A binder for the probable GTP-binding protein EngB, from the Patescibacteria group, faced a problem of mixed chemistry. The largely helical site placed aromatic and aliphatic side chains among acidic and basic ones, so covering the oily groups meant accommodating their charged neighbours.

Target sequence: MKIKTAEFIKGIIGTNEIIEDEKPQVAFVGRSNVGKSSVINSLVDRKNLVKSSSIPGKTQQINFFLINGRIYFVDLPGYGFIKISLKRKEKIRRMILWYLFRSEIEFKKVVLIIDAKVGLSEFDKEMLNLLNKNDFPVVLVANKVDKLKKSEVFKKIKVIQEMVGDNIIIPYSAKTKKGQKELLNEIFN

Starting binder, a two-helix miniprotein of 65 residues: DPEDEAIERRFKQRMKEILELIDELKAAGVSRAETRRIASAAVRAMIAELNRLTEEAEARRRARQ

The predicted pose of the binder on its target:
Amino acid sequence: MKIKTAEFIKGIIGTNEIIEDEKPQVAFVGRSNVGKSSVINSLVDRKNLVKSSSIPGKTQQINFFLINGRIYFVDLPGYGFIKISLKRKEKIRRMILWYLFRSEIEFKKVVLIIDAKVGLSEFDKEMLNLLNKNDFPVVLVANKVDKLKKSEVFKKIKVIQEMVGDNIIIPYSAKTKKGQKELLNEIFN
Amino acid sequence: DPEDEAIERRFKQRMKEILELIDELKAAGVSRAETRRIASAAVRAMIAELNRLTEEAEARRRARQ
Repeated sequence: MKIKTAEFIKGIIGTNEIIEDEKPQVAFVGRSNVGKSSVINSLVDRKNLVKSSSIPGKTQQINFFLINGRIYFVDLPGYGFIKISLKRKEKIRRMILWYLFRSEIEFKKVVLIIDAKVGLSEFDKEMLNLLNKNDFPVVLVANKVDKLKKSEVFKKIKVIQEMVGDNIIIPYSAKTKKGQKELLNEIFN
Repeated sequence: DPEDEAIERRFKQRMKEILELIDELKAAGVSRAETRRIASAAVRAMIAELNRLTEEAEARRRARQ
């Protein structure tokens, strides 16, 4: 599948008709600073469609982008930002969970993005466990592999794969677009 | 803040209970769709409870200023 169009539709903070729209939804989740916006922008071949939103104190939104007029890419707030209060971390986590469990309509895909160098955080593990137990169609993206020495990439991915079992993990670089074809195939097929 | 920490502990407790509920539903042969519906309702109820606790804690903090 080739992405020909991608446009921002709206940002939401709560209940909205778009949540129950019949168009399939692909949710993007991950910690702040894993490069989630860069991954989405690289997928849609756009430079600044998805903006980085890790500004402390600003109200976080769930942003919907219409892809080829048929599918929503949904950009969730980054979780686990180290330099914010426990209260704000919890509000972000609650918003993400609220969205993921908003309806009985199944996601087309849930893309969990991690930093390949860092691996899975405790919250990433909790998120993945919840997603797997609920049979969400999850694919993991280990982003920023261009920042690892070639000798380290294989080792890091192997360790992550052992931790996540049968989950699909795609080594990715938003900078070089490594993994883009594989991720598009997972999302659309 | 002790209240924020108590709310975090409540969140972890509720999440553990929801995960156990999902396991129990699957073991009982409940359909994937019905399990999803029940889990979604439980998550939404948990979030509503945690939001109320957070608002109450914030109100108490404002009253102490």

All structures and outcomes were computed, so the rankings describe predicted interfaces that no experiment has checked. Each design made one substitution in the working design, the best binder so far, and only improvements were carried forward.

The first design changed M to F at position 15, in the binder's first helix, where methionine lay against target L130. It performed about as well as the start in silico and was set aside. Phenylalanine also reached target L97 and E126, but the wider contact brought no evident benefit.

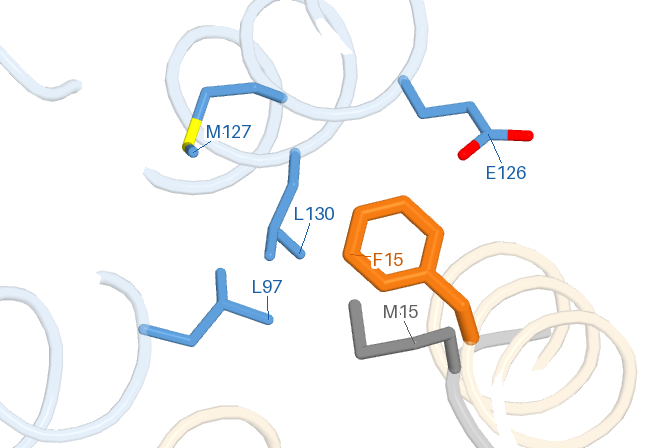
M to F at position 15 near target L97, E126 and L130, with the old side chain gray, the new one orange and target residues blue. Only one of the repeated predictions is pictured each time, with dashes for its possible hydrogen bonds; the text counts only contacts that most of the models share.

In the same helix, E to F at position 8 replaced a glutamate that touched target L86 and paired with R93, but sat near the like-charged E90. The ranking hardly moved. The ring rested on L86 and E90, and relief from repulsion may have offset the lost salt bridge.

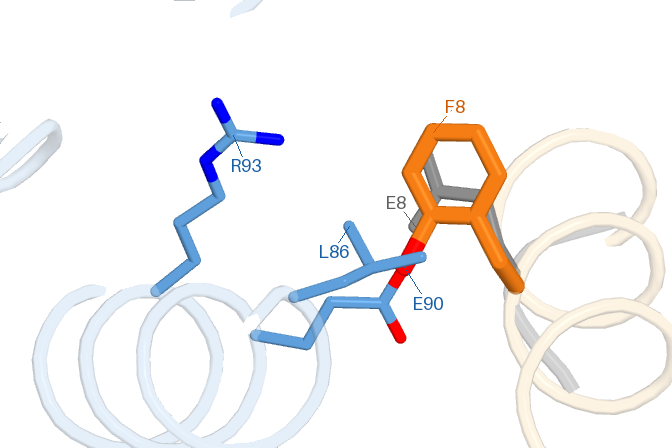
E to F at position 8, with target L86, E90 and R93.

On the second helix, E to K at position 58 reversed a charge that had formed a salt bridge with target K87. This design underperformed in silico. Lysine now stood near lysine, probably turning attraction into repulsion.

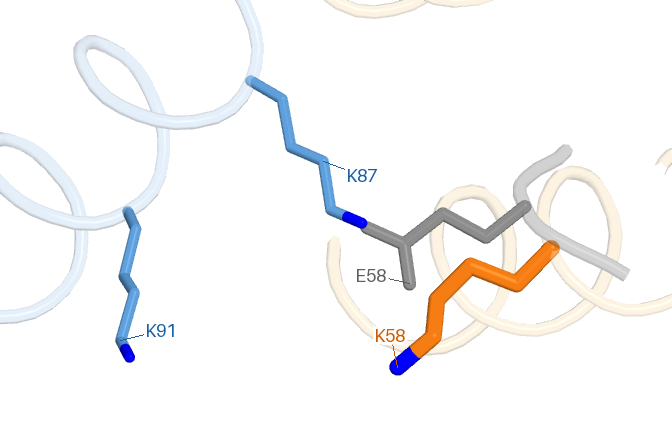
E to K at position 58, beside target K87 and K91.

The substitution of R to I at position 36 removed a second-helix arginine that only grazed target E104. The result underperformed the working design. Isoleucine met target N134, and binder L19 gained contact with target N129, changes that did not explain the decline.

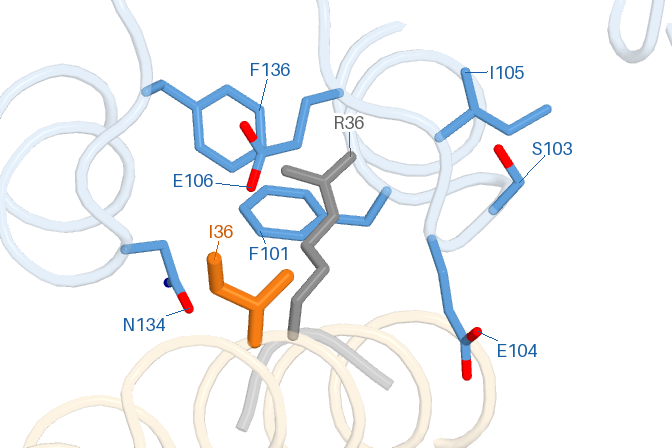
R to I at position 36, with target E104, E106 and N134.

Binder D23, on the first helix, formed a salt bridge with target K133. Changing D to H at position 23 gave a design that underperformed in silico. Histidine found no lasting partner, presumably because a mostly neutral ring could not replace the negative charge.

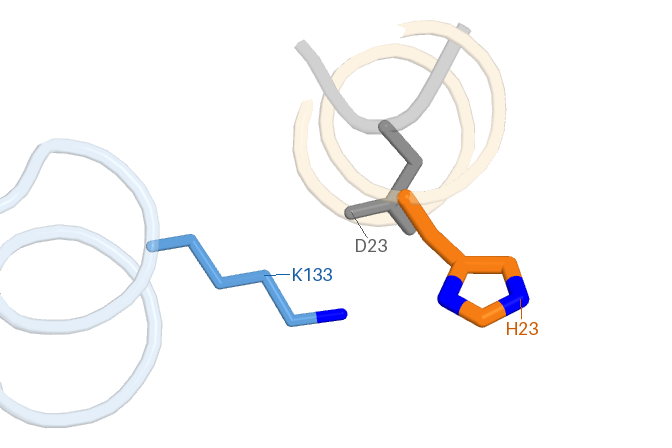
D to H at position 23, beside target K133.

With E to H at position 8, the glutamate near target L86, E90 and R93 was replaced again. This variant outperformed the start in silico and became the working design. Histidine lay against L86 and E90, as phenylalanine had, but also hydrogen-bonded to E90. Making a partner of that repelling acid likely outweighed losing the R93 salt bridge.

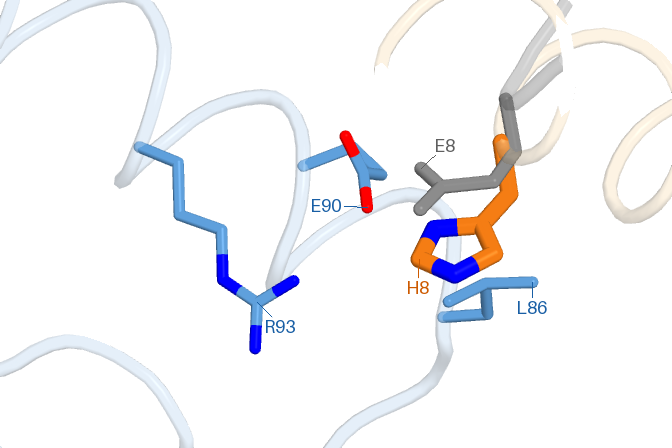
E to H at position 8, with target L86, E90 and R93.

Next, N to Y at position 51 replaced a second-helix asparagine hydrogen-bonded to target R94. It underperformed in silico. Tyrosine made no stable contact, and the backbone of binder L50 also lost its hydrogen bond to R94, suggesting that the small amide had helped position the arginine.

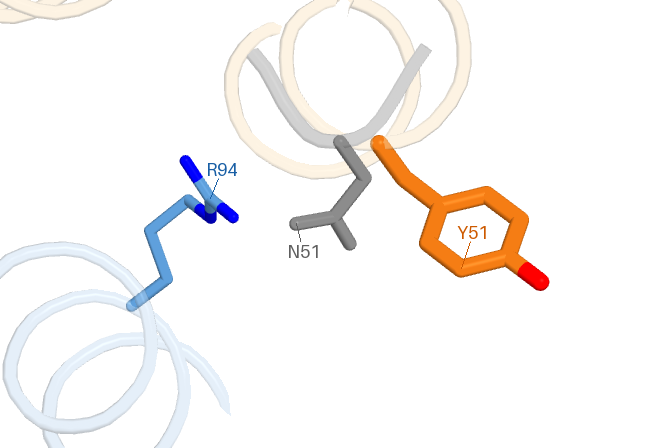
N to Y at position 51, beside target R94.

The change of H to K at position 8 exchanged the ring that touched target L86 and bonded to E90 for a flexible cation. Lysine underperformed histidine, retaining only the L86 contact, while binder E58 lost a salt bridge to target K91. Opposite charge alone was apparently insufficient to engage E90.

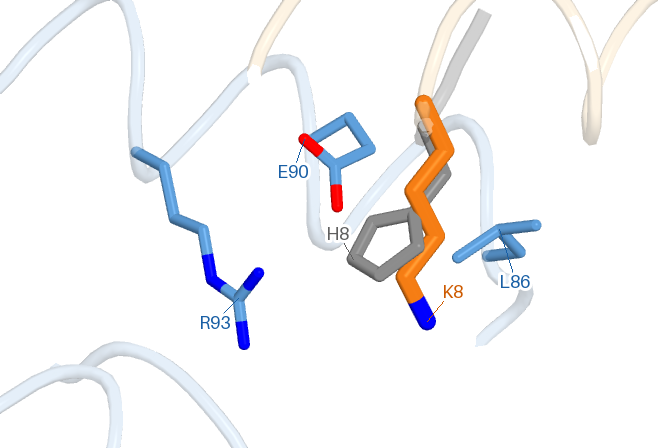
H to K at position 8, with target L86, E90 and R93.

Binder F11 extended from the first helix across target E90, R93 and L97. The design carrying F to I at position 11 underperformed in silico. Only the E90 contact survived, probably because the shorter, branched side chain could not span the same surface.

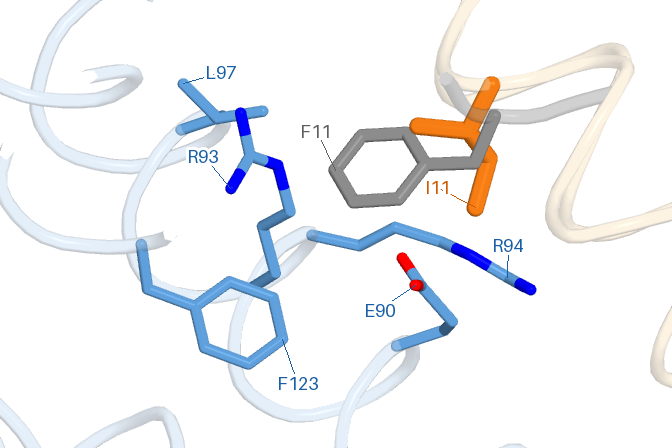
F to I at position 11, among target E90, R93, L97 and F123.

Another design, D to K at position 23, replaced the aspartate that leaned on target K133 and paired with its charge. It underperformed the working design. Like histidine, lysine held no steady contact, strengthening the inference that an acid suited this position.

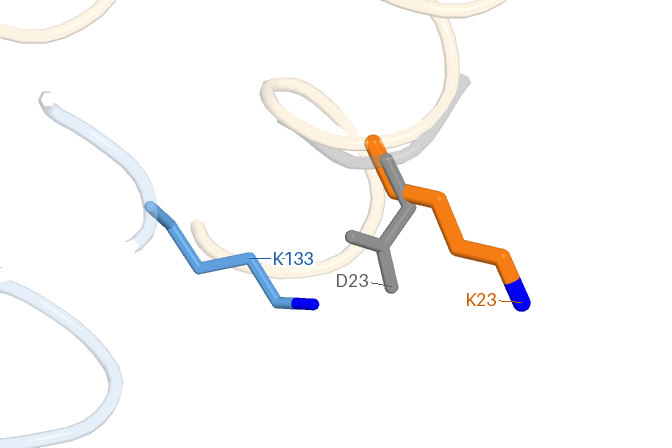
D to K at position 23, beside target K133.

In the second helix, R to Q at position 44 shortened a residue hydrogen-bonded to the backbone of target F101. Glutamine outperformed arginine in silico and joined H8 in the working design. It bonded to the backbones of both W98 and F101 and nestled against W98, although binder R32 lost its packing against target D135. The compact amide probably fitted this stretch of backbone better.

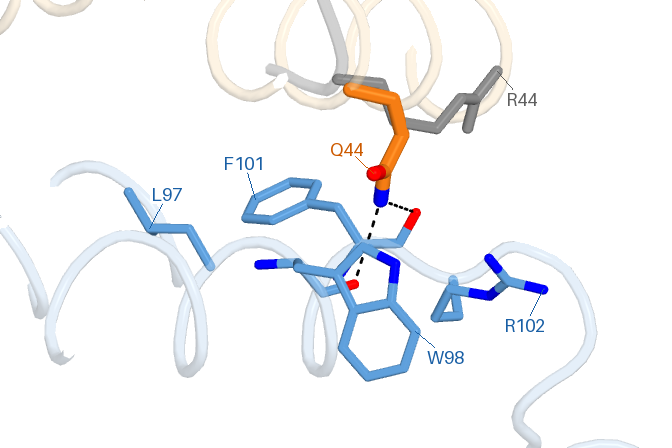
R to Q at position 44, with target W98, F101 and R102.

The substitution of L to A at position 19 trimmed a first-helix leucine that contacted target L130 and K133. This design outperformed the working design in silico and replaced it. Alanine touched only K133, but binder F11 now reached target F123, while binder K12 formed a salt bridge with target E126 and binder M15 packed against that same glutamate. Removing bulk may have let the helix settle more favorably.

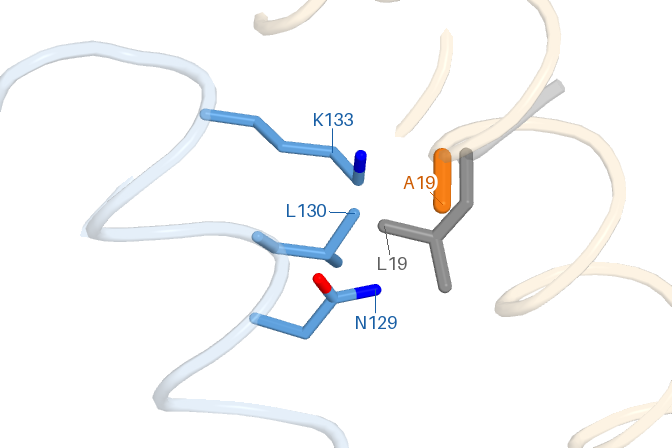
L to A at position 19, with target N129, L130 and K133.

Binder M15 now lay against target L97, E126 and L130. Enlarging it, M to W at position 15, produced a design that underperformed in silico. Tryptophan traded E126 for target F101, which binder S40 also packed against. However, binder F11 lost target E90 and F123, and binder I18 lost L130, suggesting that the indole displaced its neighbours.

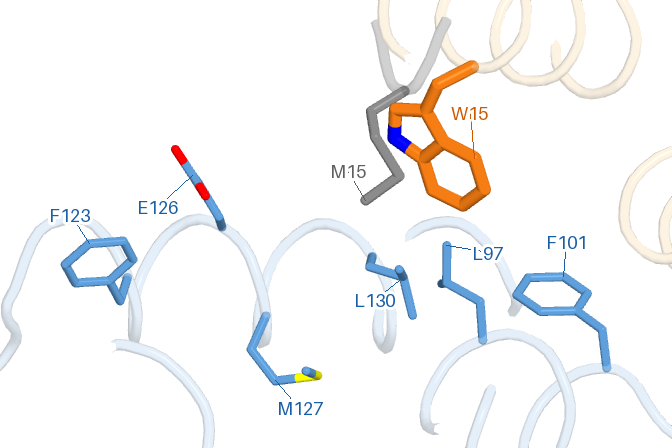
M to W at position 15, among target L97, F101, E126 and L130.

The change of E to D at position 58 shortened the acid that bridged target K87 and K91. It ranked about level in silico, so glutamate stayed. Aspartate paired only with K87, and binder K12 lost its bridge to target E126. Given the earlier lysine result, charge seemed to matter more than reach.

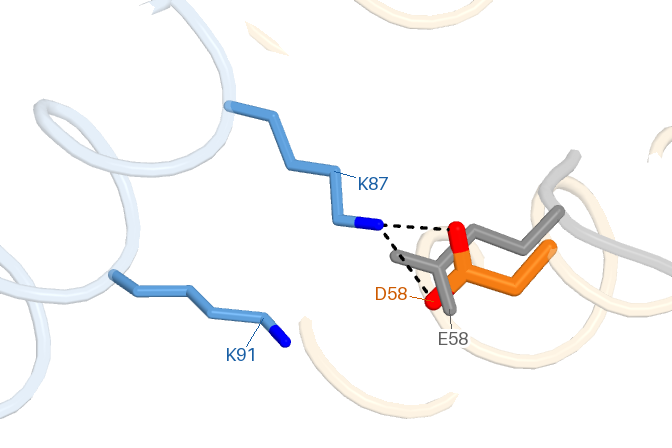
E to D at position 58, beside target K87 and K91.

With M to L at position 15, a branched chain replaced the methionine touching target L97, E126 and L130. The variant roughly matched the working design and was not adopted. Leucine kept only E126, binder F11 lost target F123, and binder K12 lost its salt bridge. The contacts did not explain why these losses cost so little.

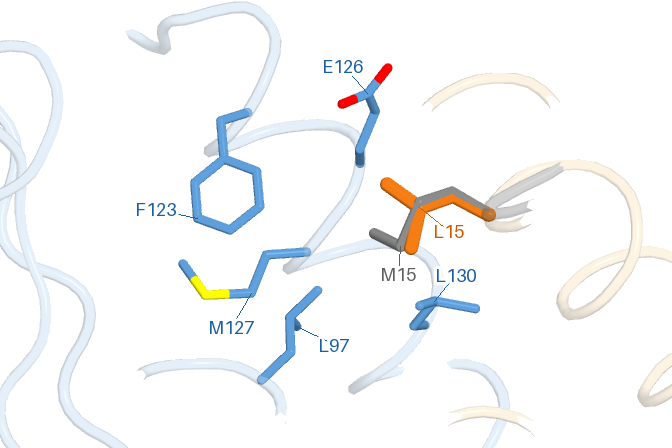
M to L at position 15, among target L97, F123, E126 and L130.

Binder L50, on the second helix, rested against target R94 and bonded to it through the backbone. The design with L to R at position 50 underperformed by a wide margin in silico. Arginine still touched R94 but brought positive charges together. Binder F11 shifted from target E90 and R93 to R94, and binder E5 lost target L86, so repulsion probably disturbed the first helix too.

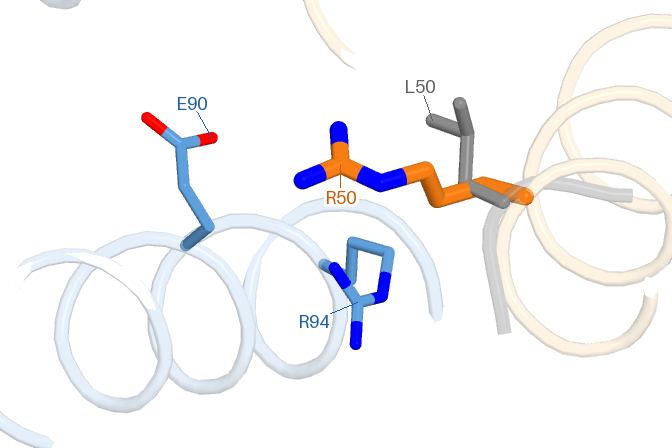
L to R at position 50, with target E90 and R94.

The substitution of Q to F at position 44 removed the amide bonded to the backbones of target W98 and F101. Phenylalanine underperformed glutamine in silico. It lay against W98, F101 and R102, while binder K12 lost its bridge to target E126. Added packing apparently could not repay the missing hydrogen bonds.

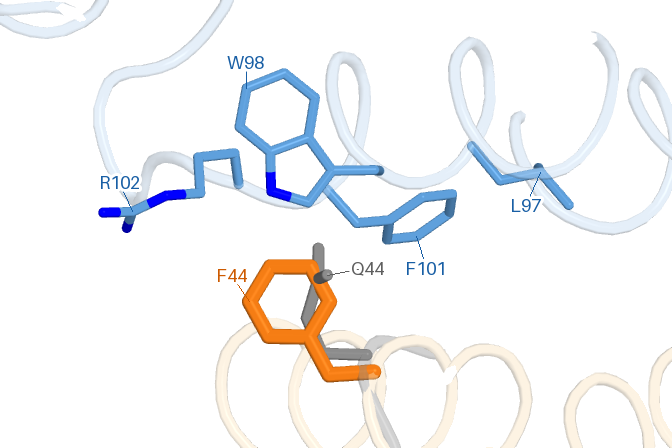
Q to F at position 44, with target W98, F101 and R102.

The best design combined E to H at position 8, L to A at position 19 and R to Q at position 44. It far outperformed the start in silico, and its interface was predicted with confidence.

Final sequence: DPEDEAIHRRFKQRMKEIAELIDELKAAGVSRAETRRIASAAVQAMIAELNRLTEEAEARRRARQ

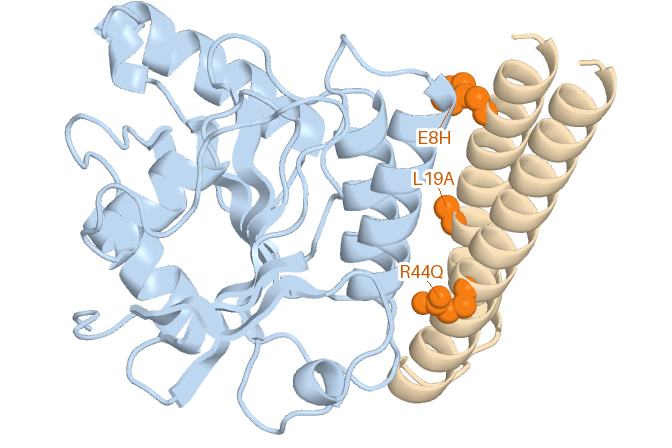
The final complex, with the target pale blue, the binder pale orange and side chains differing from the start as orange spheres.

Along the binder's first helix, the predictions favored histidine at 8 to bond with target E90, phenylalanine at 11 to span toward L97 and F123, a small residue at 19, and an acid at 23 facing K133. Position 15 accepted methionine, leucine or phenylalanine in the backgrounds tested.

Along the second helix, they favored glutamine at 44 for the target backbone at W98 and F101, leucine at 50 and asparagine at 51 around target R94, and an acid at 58 facing K87. Arginine was preferred to isoleucine at 36, where in the final model it paired with target E106 and bonded to the backbones of N134 and D135. The choices to avoid were lysine at 8, isoleucine at 11, tryptophan at 15, aromatic rings replacing the amides at 44 and 51, and positive charges facing target K87, K133 or, above all, R94.